Researcher: The target is a TIGR00156 family protein from Enterobacteriaceae: MVSSVEQPGYVQGGFTGPAPTQTSVSQAKKQWDDAWVVLEGNIIRQVGHELYEFRDSSGTVYVDIDNKYWMGQTASPADKVHIEGEVDRDWDGIKIDVKNIRVMK

The starting nanobody, numbered sequentially along its chain, is: QVQLVESGGGLVQPGGSLRLSCAASGSISSLYEMGWYRQAPGEQRESVASMYDDGTTIYADSVKGRFTISRDNAKNTVALQMNSLKPEDTAVYYCHAELARGVYLSDYWGQGTQVTVSS

Backbone model:
Amino acid sequence: MVSSVEQPGYVQGGFTGPAPTQTSVSQAKKQWDDAWVVLEGNIIRQVGHELYEFRDSSGTVYVDIDNKYWMGQTASPADKVHIEGEVDRDWDGIKIDVKNIRVMK
Amino acid sequence: QVQLVESGGGLVQPGGSLRLSCAASGSISSLYEMGWYRQAPGEQRESVASMYDDGTTIYADSVKGRFTISRDNAKNTVALQMNSLKPEDTAVYYCHAELARGVYLSDYWGQGTQVTVSS
């Protein structure tokens, strides 16, 4: 039985079944609190301690990225990033509590 | 709760100029950013230019040197002067505004205005 698939340029995990698909900022804004989201876009500026503005073609959202999740990576506004995390919803807006960031070169 | 009213789109020849304008009204107590996005047929919407409340500006690489964003914070208006227009600038242009409330960001969009650059 064929048992594994290797994906170049990414750490292969133990689970090979269905995974969350990439969404957009506009779609993330429609999700319930604590929903898991996967986004691709740019980090435009730092706006506070561990708080950044993230932008894609559909809009902007603040993202909270603990220093530990950077894993020694750096990003400029020109660098595309892949982020994953949870929606943190307020009454008229959201932020994303990021749990994984990968700077794409 | 925030309304954006746009004007200034139209048809122009390559090398020409247009000026887009947008005003925000409504519940605008902490307006953080105003700016412009665009979407060409068959493409995803992309940022064009933004100006933040502290005067910081951001431009897409494709428009640097040709487009100039300006903002009147007292009137909550933003304008985009578009010079040296090219056929690839053809798109619907959307006014965009962001309101910041602590660690949360809410964004608002205008209805869009068509810019067509064609001979």

Modeller: Every structure and binding outcome here is computed rather than measured.

Researcher: The first trial puts tryptophan in place of the binder's Asp107, a CDR3 residue salt-bridged to target Lys29. What is expected relative to the start?

Modeller: Binding is likely impaired, so the start remains the baseline. No reliable pose emerges; the ring may be too bulky here.

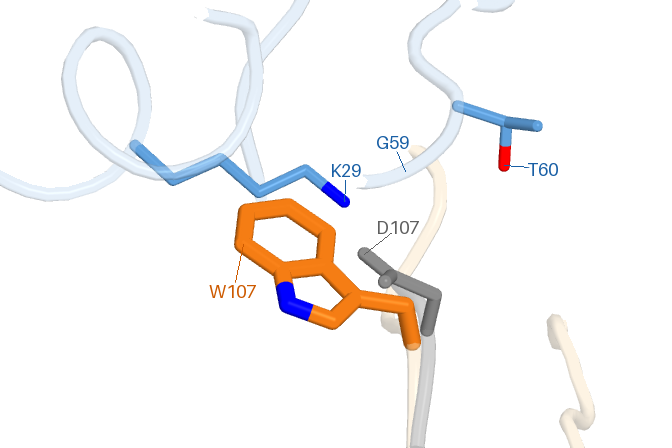
Tryptophan (orange) in place of Asp107 (gray), overlaid on the earlier pose, with target Lys29, Gly59 and Thr60 (blue). Throughout, dashed lines are the polar contacts of just the one model drawn; some don't hold up in repeat predictions, and the text doesn't count them.

Researcher: Next is asparagine in place of CDR2's Asp53, which has no steady contact, plus threonine in place of CDR3's Ala100, which rests on target Tyr62. Does binding get worse or better?

Modeller: Better, most likely, and both mutations enter the baseline. Asn53 makes no steady contact either, and Thr100 only grazes Tyr62, so the contacts don't explain the gain.

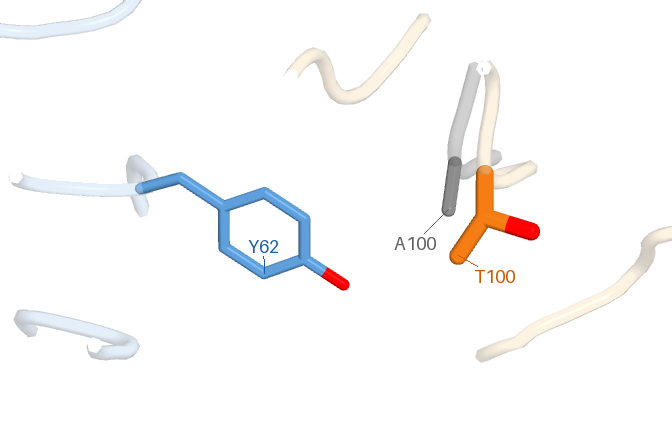
Threonine in place of Ala100, with target Tyr62.

Researcher: In CDR3, take leucine in place of Gly102, which brushes target Tyr62, and glutamate in place of Leu105, which packs against target Val61 and Tyr62. Do they strengthen or weaken the complex?

Modeller: They are predicted to weaken it greatly, leaving no dependable pose. A charge may suit that hydrophobic patch poorly, though losing glycine's flexibility could also matter.

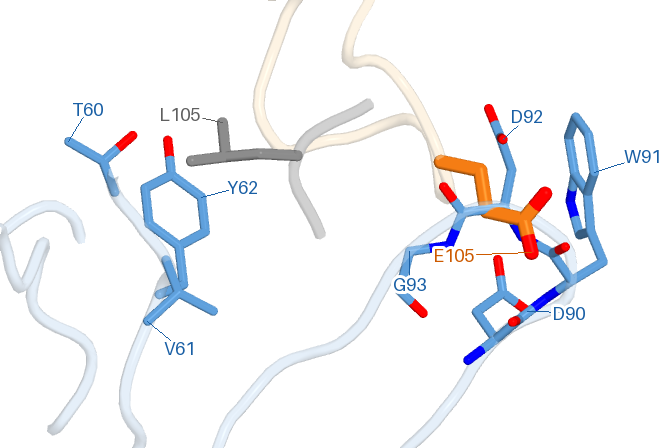
Glutamate in place of Leu105, overlaid on the earlier pose, with target Thr60, Val61 and Tyr62.

Researcher: CDR2's Ile58 lies against target Arg55, and CDR3's Tyr104 against target Asp90, Ile94 and Lys95. Is the binder worse with glutamine in place of Ile58 and leucine in place of Tyr104?

Modeller: Yes, far worse in the prediction, with no trustworthy pose. Either mutation could disrupt packing, one by adding polarity, the other by removing a flat ring.

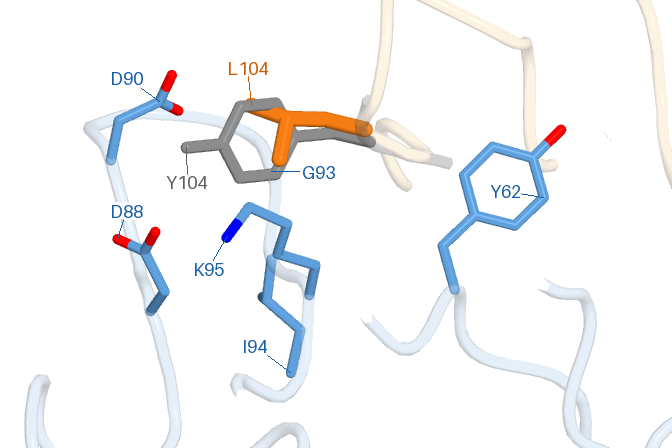
Leucine in place of Tyr104, with target Asp90, Ile94 and Lys95.

Researcher: CDR1's Tyr32 hydrogen-bonds to target Glu53. CDR2's Tyr52 bonds to target Glu53 and Arg55 and packs on target Arg45. Do leucine in place of Tyr32 and phenylalanine in place of Tyr52 tighten or loosen the complex?

Modeller: Neither; modelled binding is about the same, and the baseline stays. Leu32 only skims Glu53 and Tyr62, while Phe52 still packs on Arg45 and Glu53. The lost hydroxyl bonds seem dispensable in this pose.

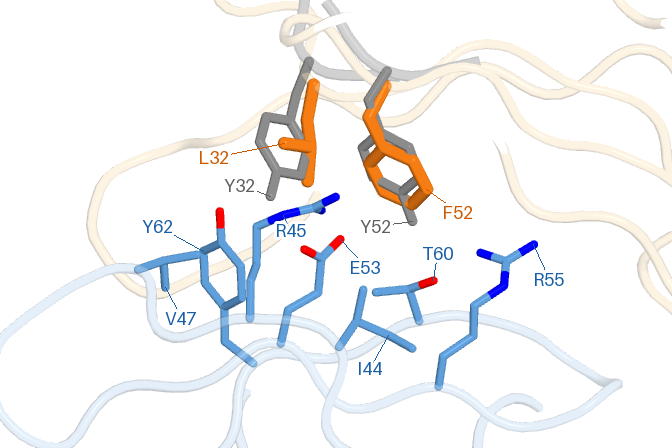
Phenylalanine in place of Tyr52 and leucine in place of Tyr32, with target Arg45, Glu53, Arg55 and Tyr62.

Researcher: Claim: binding improves with lysine in place of both CDR2's Thr56, which grazes target Arg45, and Leu105, on target Val61 and Tyr62. Agree or disagree?

Modeller: Disagree; predicted binding is much worse, and the pose is uncertain. Lys56 might repel that arginine, and Lys105 would bring charge to a hydrophobic contact.

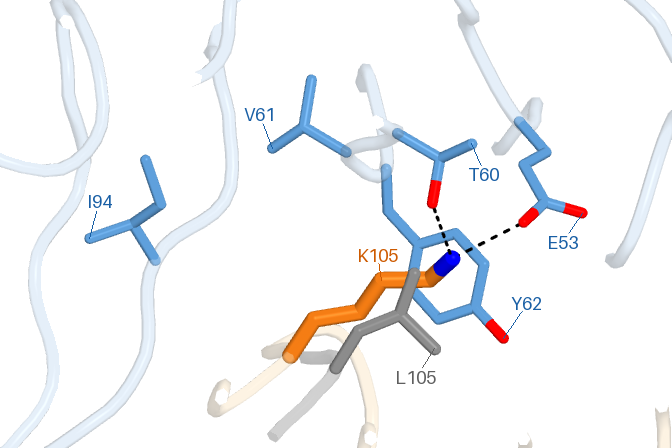
Lysine in place of Leu105, with target Val61, Tyr62 and Ile94.

Researcher: What is expected from alanine in place of Tyr52, which meets target Arg45, Glu53 and Arg55, plus glycine in place of CDR3's Ser106, hydrogen-bonded to target Asp92?

Modeller: Likely weaker binding than the baseline. Ala52 has no steady contact, Gly106 only brushes Asp92 and Gly93, and the binder's Asp54 and Glu98 lose salt bridges. Both smaller residues probably give up useful contact.

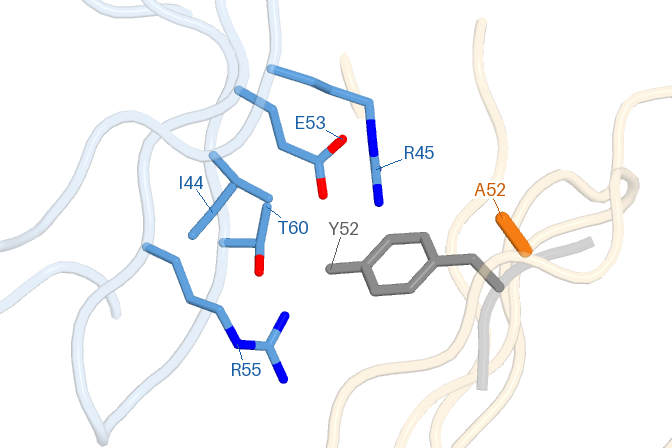
Alanine in place of Tyr52, with target Arg45, Glu53 and Arg55.

Researcher: CDR2's Thr57 has no steady target contact. Is binding worse or better with isoleucine in its place?

Modeller: Worse, most likely, with no convincing pose. The contacts offer no explanation.

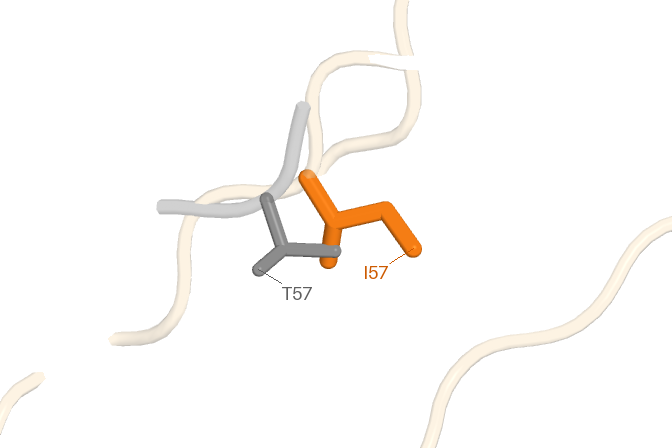
Isoleucine in place of Thr57, with no target residue near enough to draw.

Researcher: Take aspartate in place of Tyr52, which sits against target Arg45 and Glu53, and histidine in place of CDR3's Arg101, which pairs with target Asp90 and packs on Trp91. Is the complex strengthened or weakened?

Modeller: Sharply weakened, by prediction, and no pose is reliable. Aspartate may repel Glu53, while the shorter, mostly neutral histidine is unlikely to preserve the salt bridge.

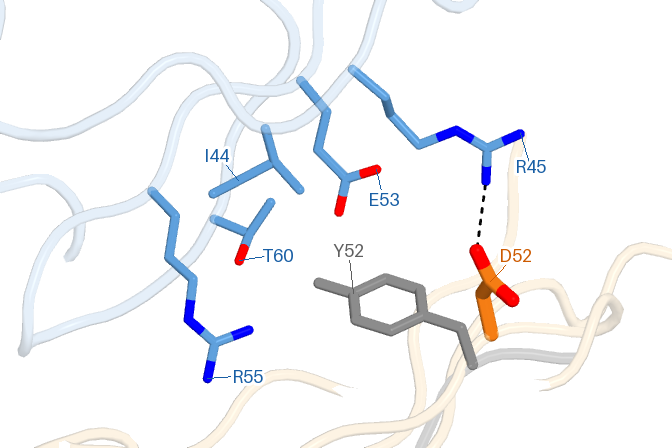
Aspartate in place of Tyr52, with target Arg45, Glu53 and Arg55.

Researcher: Is the binder worse with just phenylalanine in place of Tyr104, which packs on target Asp90, Ile94 and Lys95?

Modeller: Yes, it is expected to bind worse, without a settled pose. Only the hydroxyl is removed, so it seems to matter. It may reach target Asp88, to which Tyr104 hydrogen-bonds in the starting design.

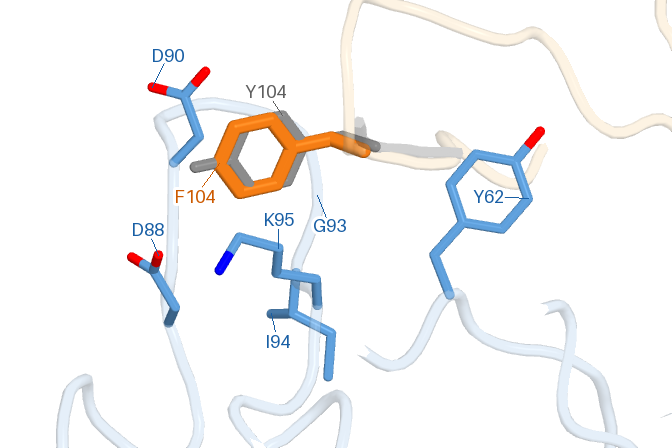
Phenylalanine in place of Tyr104, with target Asp88, Asp90, Ile94 and Lys95.

Researcher: In the model, does tryptophan in place of Leu105, against target Val61 and Tyr62, tighten or loosen the complex?

Modeller: It loosens the modelled complex greatly, and no credible pose remains. Hydrophobicity alone seems insufficient; the site probably needs something near leucine's size.

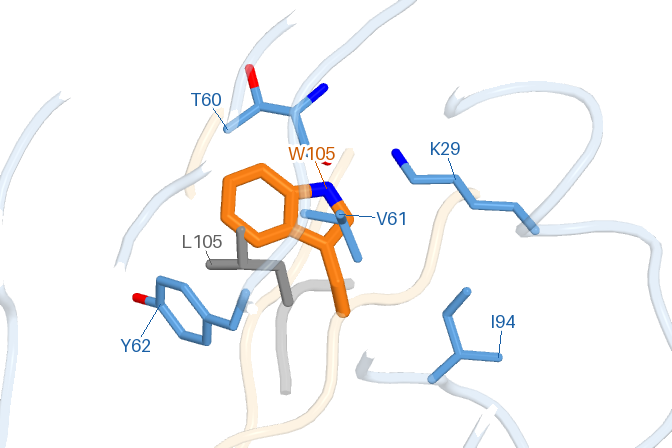
Tryptophan in place of Leu105, with target Val61, Tyr62 and Ile94.

Researcher: Claim: binding improves with tryptophan in place of Tyr52, on target Arg45 and Glu53, and lysine in place of Tyr104, on target Asp90, Ile94 and Lys95. Agree?

Modeller: Disagree; computed binding is worse and the pose doubtful. Tryptophan may be oversized, and lysine lacks tyrosine's ring and hydroxyl, but their effects can't be separated.

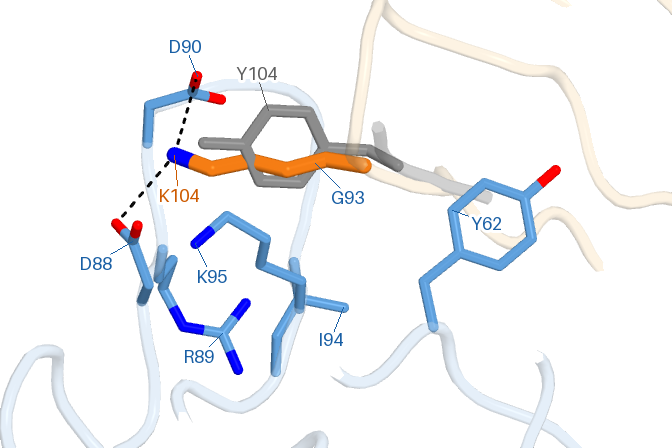
Lysine in place of Tyr104, with target Asp88, Asp90, Ile94 and Lys95.

Researcher: What is expected from isoleucine in place of Asp107, the salt-bridge partner of target Lys29?

Modeller: Likely a large improvement, and this becomes the baseline. The pose shifts: Ile107 makes a backbone-to-backbone hydrogen bond with target Asp92, and the binder's Tyr32 and Tyr52 gain packing on target Tyr62 and Gly59, respectively. The salt bridge thus appears expendable. Compact, branched isoleucine may favor an extended backbone and fit where tryptophan doesn't.

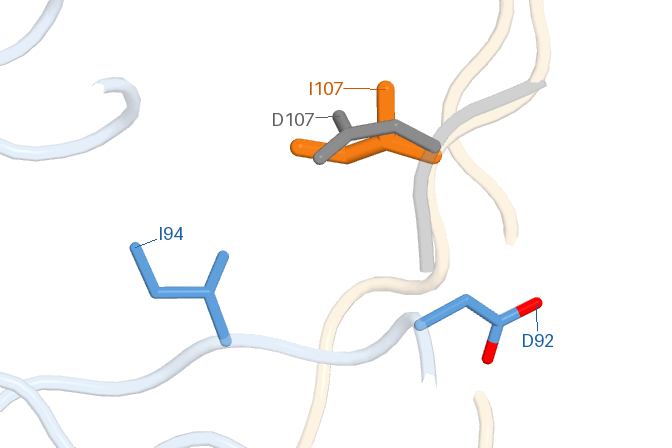
Isoleucine in place of Asp107, the old binder overlaid on the new pose, with target Asp92 and Ile94.

Researcher: The binder's Ile58 now packs on target Ser58 and Gly59. Is binding worse or better with glutamate in its place?

Modeller: Much worse, most likely, with no dependable pose. As the variant containing glutamine also hints, this close packing may need a nonpolar side chain.

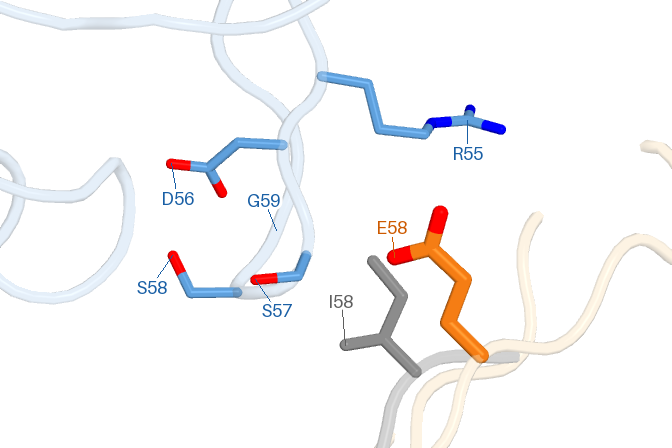
Glutamate in place of Ile58, with target Arg55, Ser58 and Gly59.

Researcher: Take asparagine in place of both CDR2's Asp54, now salt-bridged to target Arg55, and CDR3's Tyr108, which skims target Asp92. Does that strengthen or weaken the complex?

Modeller: It weakens the predicted complex. Asn108 still skims Asp92, but Asn54 has no steady contact, and the binder's Thr56 also lets go of Arg55. The lost charge is a plausible cause, though it isn't isolated.

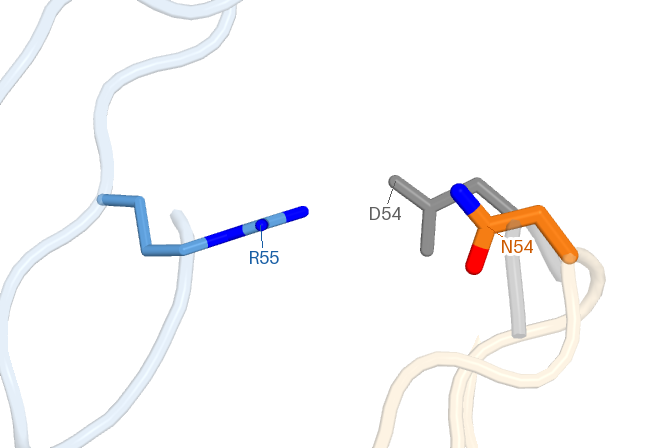
Asparagine in place of Asp54, with target Arg55.

Researcher: Is the binder worse with valine in place of CDR1's Met34, which has no steady contact, and arginine in place of CDR3's Val103, which packs on target Leu51 and Lys95?

Modeller: No, it is predicted to bind better, and both are kept. Arg103 retains that packing and adds a salt bridge to target Asp64 and a hydrogen bond to the backbone of target His49. Its long stem and charged tip seem well suited, though Val34, also without steady contact, may contribute indirectly.

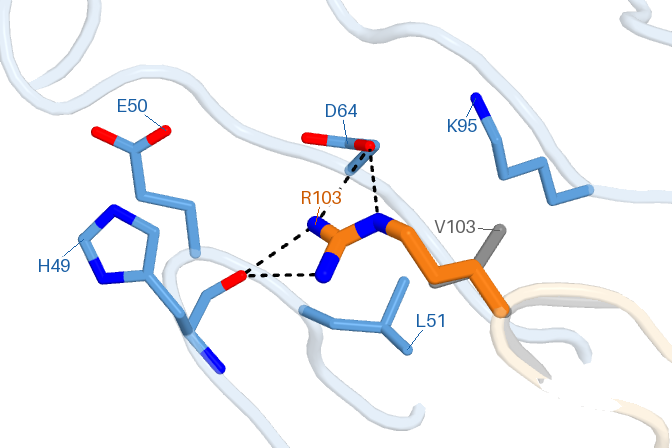
Arginine in place of Val103, with target His49, Leu51, Asp64 and Lys95.

Researcher: Which design is best overall?

Modeller: The one with Val34, Asn53, Thr100, Arg103 and Ile107. Its predicted binding is far better than the start's, with moderate confidence in the interface: QVQLVESGGGLVQPGGSLRLSCAASGSISSLYEVGWYRQAPGEQRESVASMYNDGTTIYADSVKGRFTISRDNAKNTVALQMNSLKPEDTAVYYCHAELTRGRYLSIYWGQGTQVTVSS

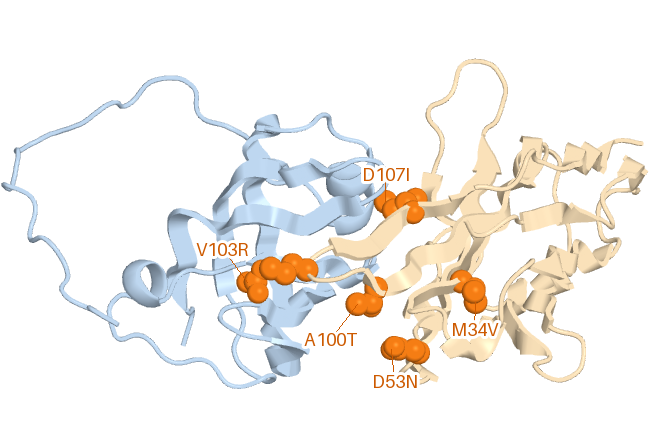
The final complex, target pale blue and binder pale orange, with side chains that differ from the start as orange spheres.

Researcher: What does this target want from a binder?

Modeller: The predictions favor a CDR3 lying along target Asp88 to Lys95: Arg101 pairing with the target's Asp90 and Asp92, Arg103 reaching its Asp64, Tyr104 offering both ring and hydroxyl, Leu105 against its Tyr62, and a compact hydrophobic residue at 107. In CDR2, they favor a tyrosine-sized ring at 52, an acid at 54 for target Arg55, and nonpolar Ile58. They disfavor tryptophan at 105 or 107, isoleucine at 57, glutamate at 58 and loss of Tyr104's hydroxyl. Charge at 105 and small side chains at 52 also look unfavorable, though that evidence comes from paired mutations.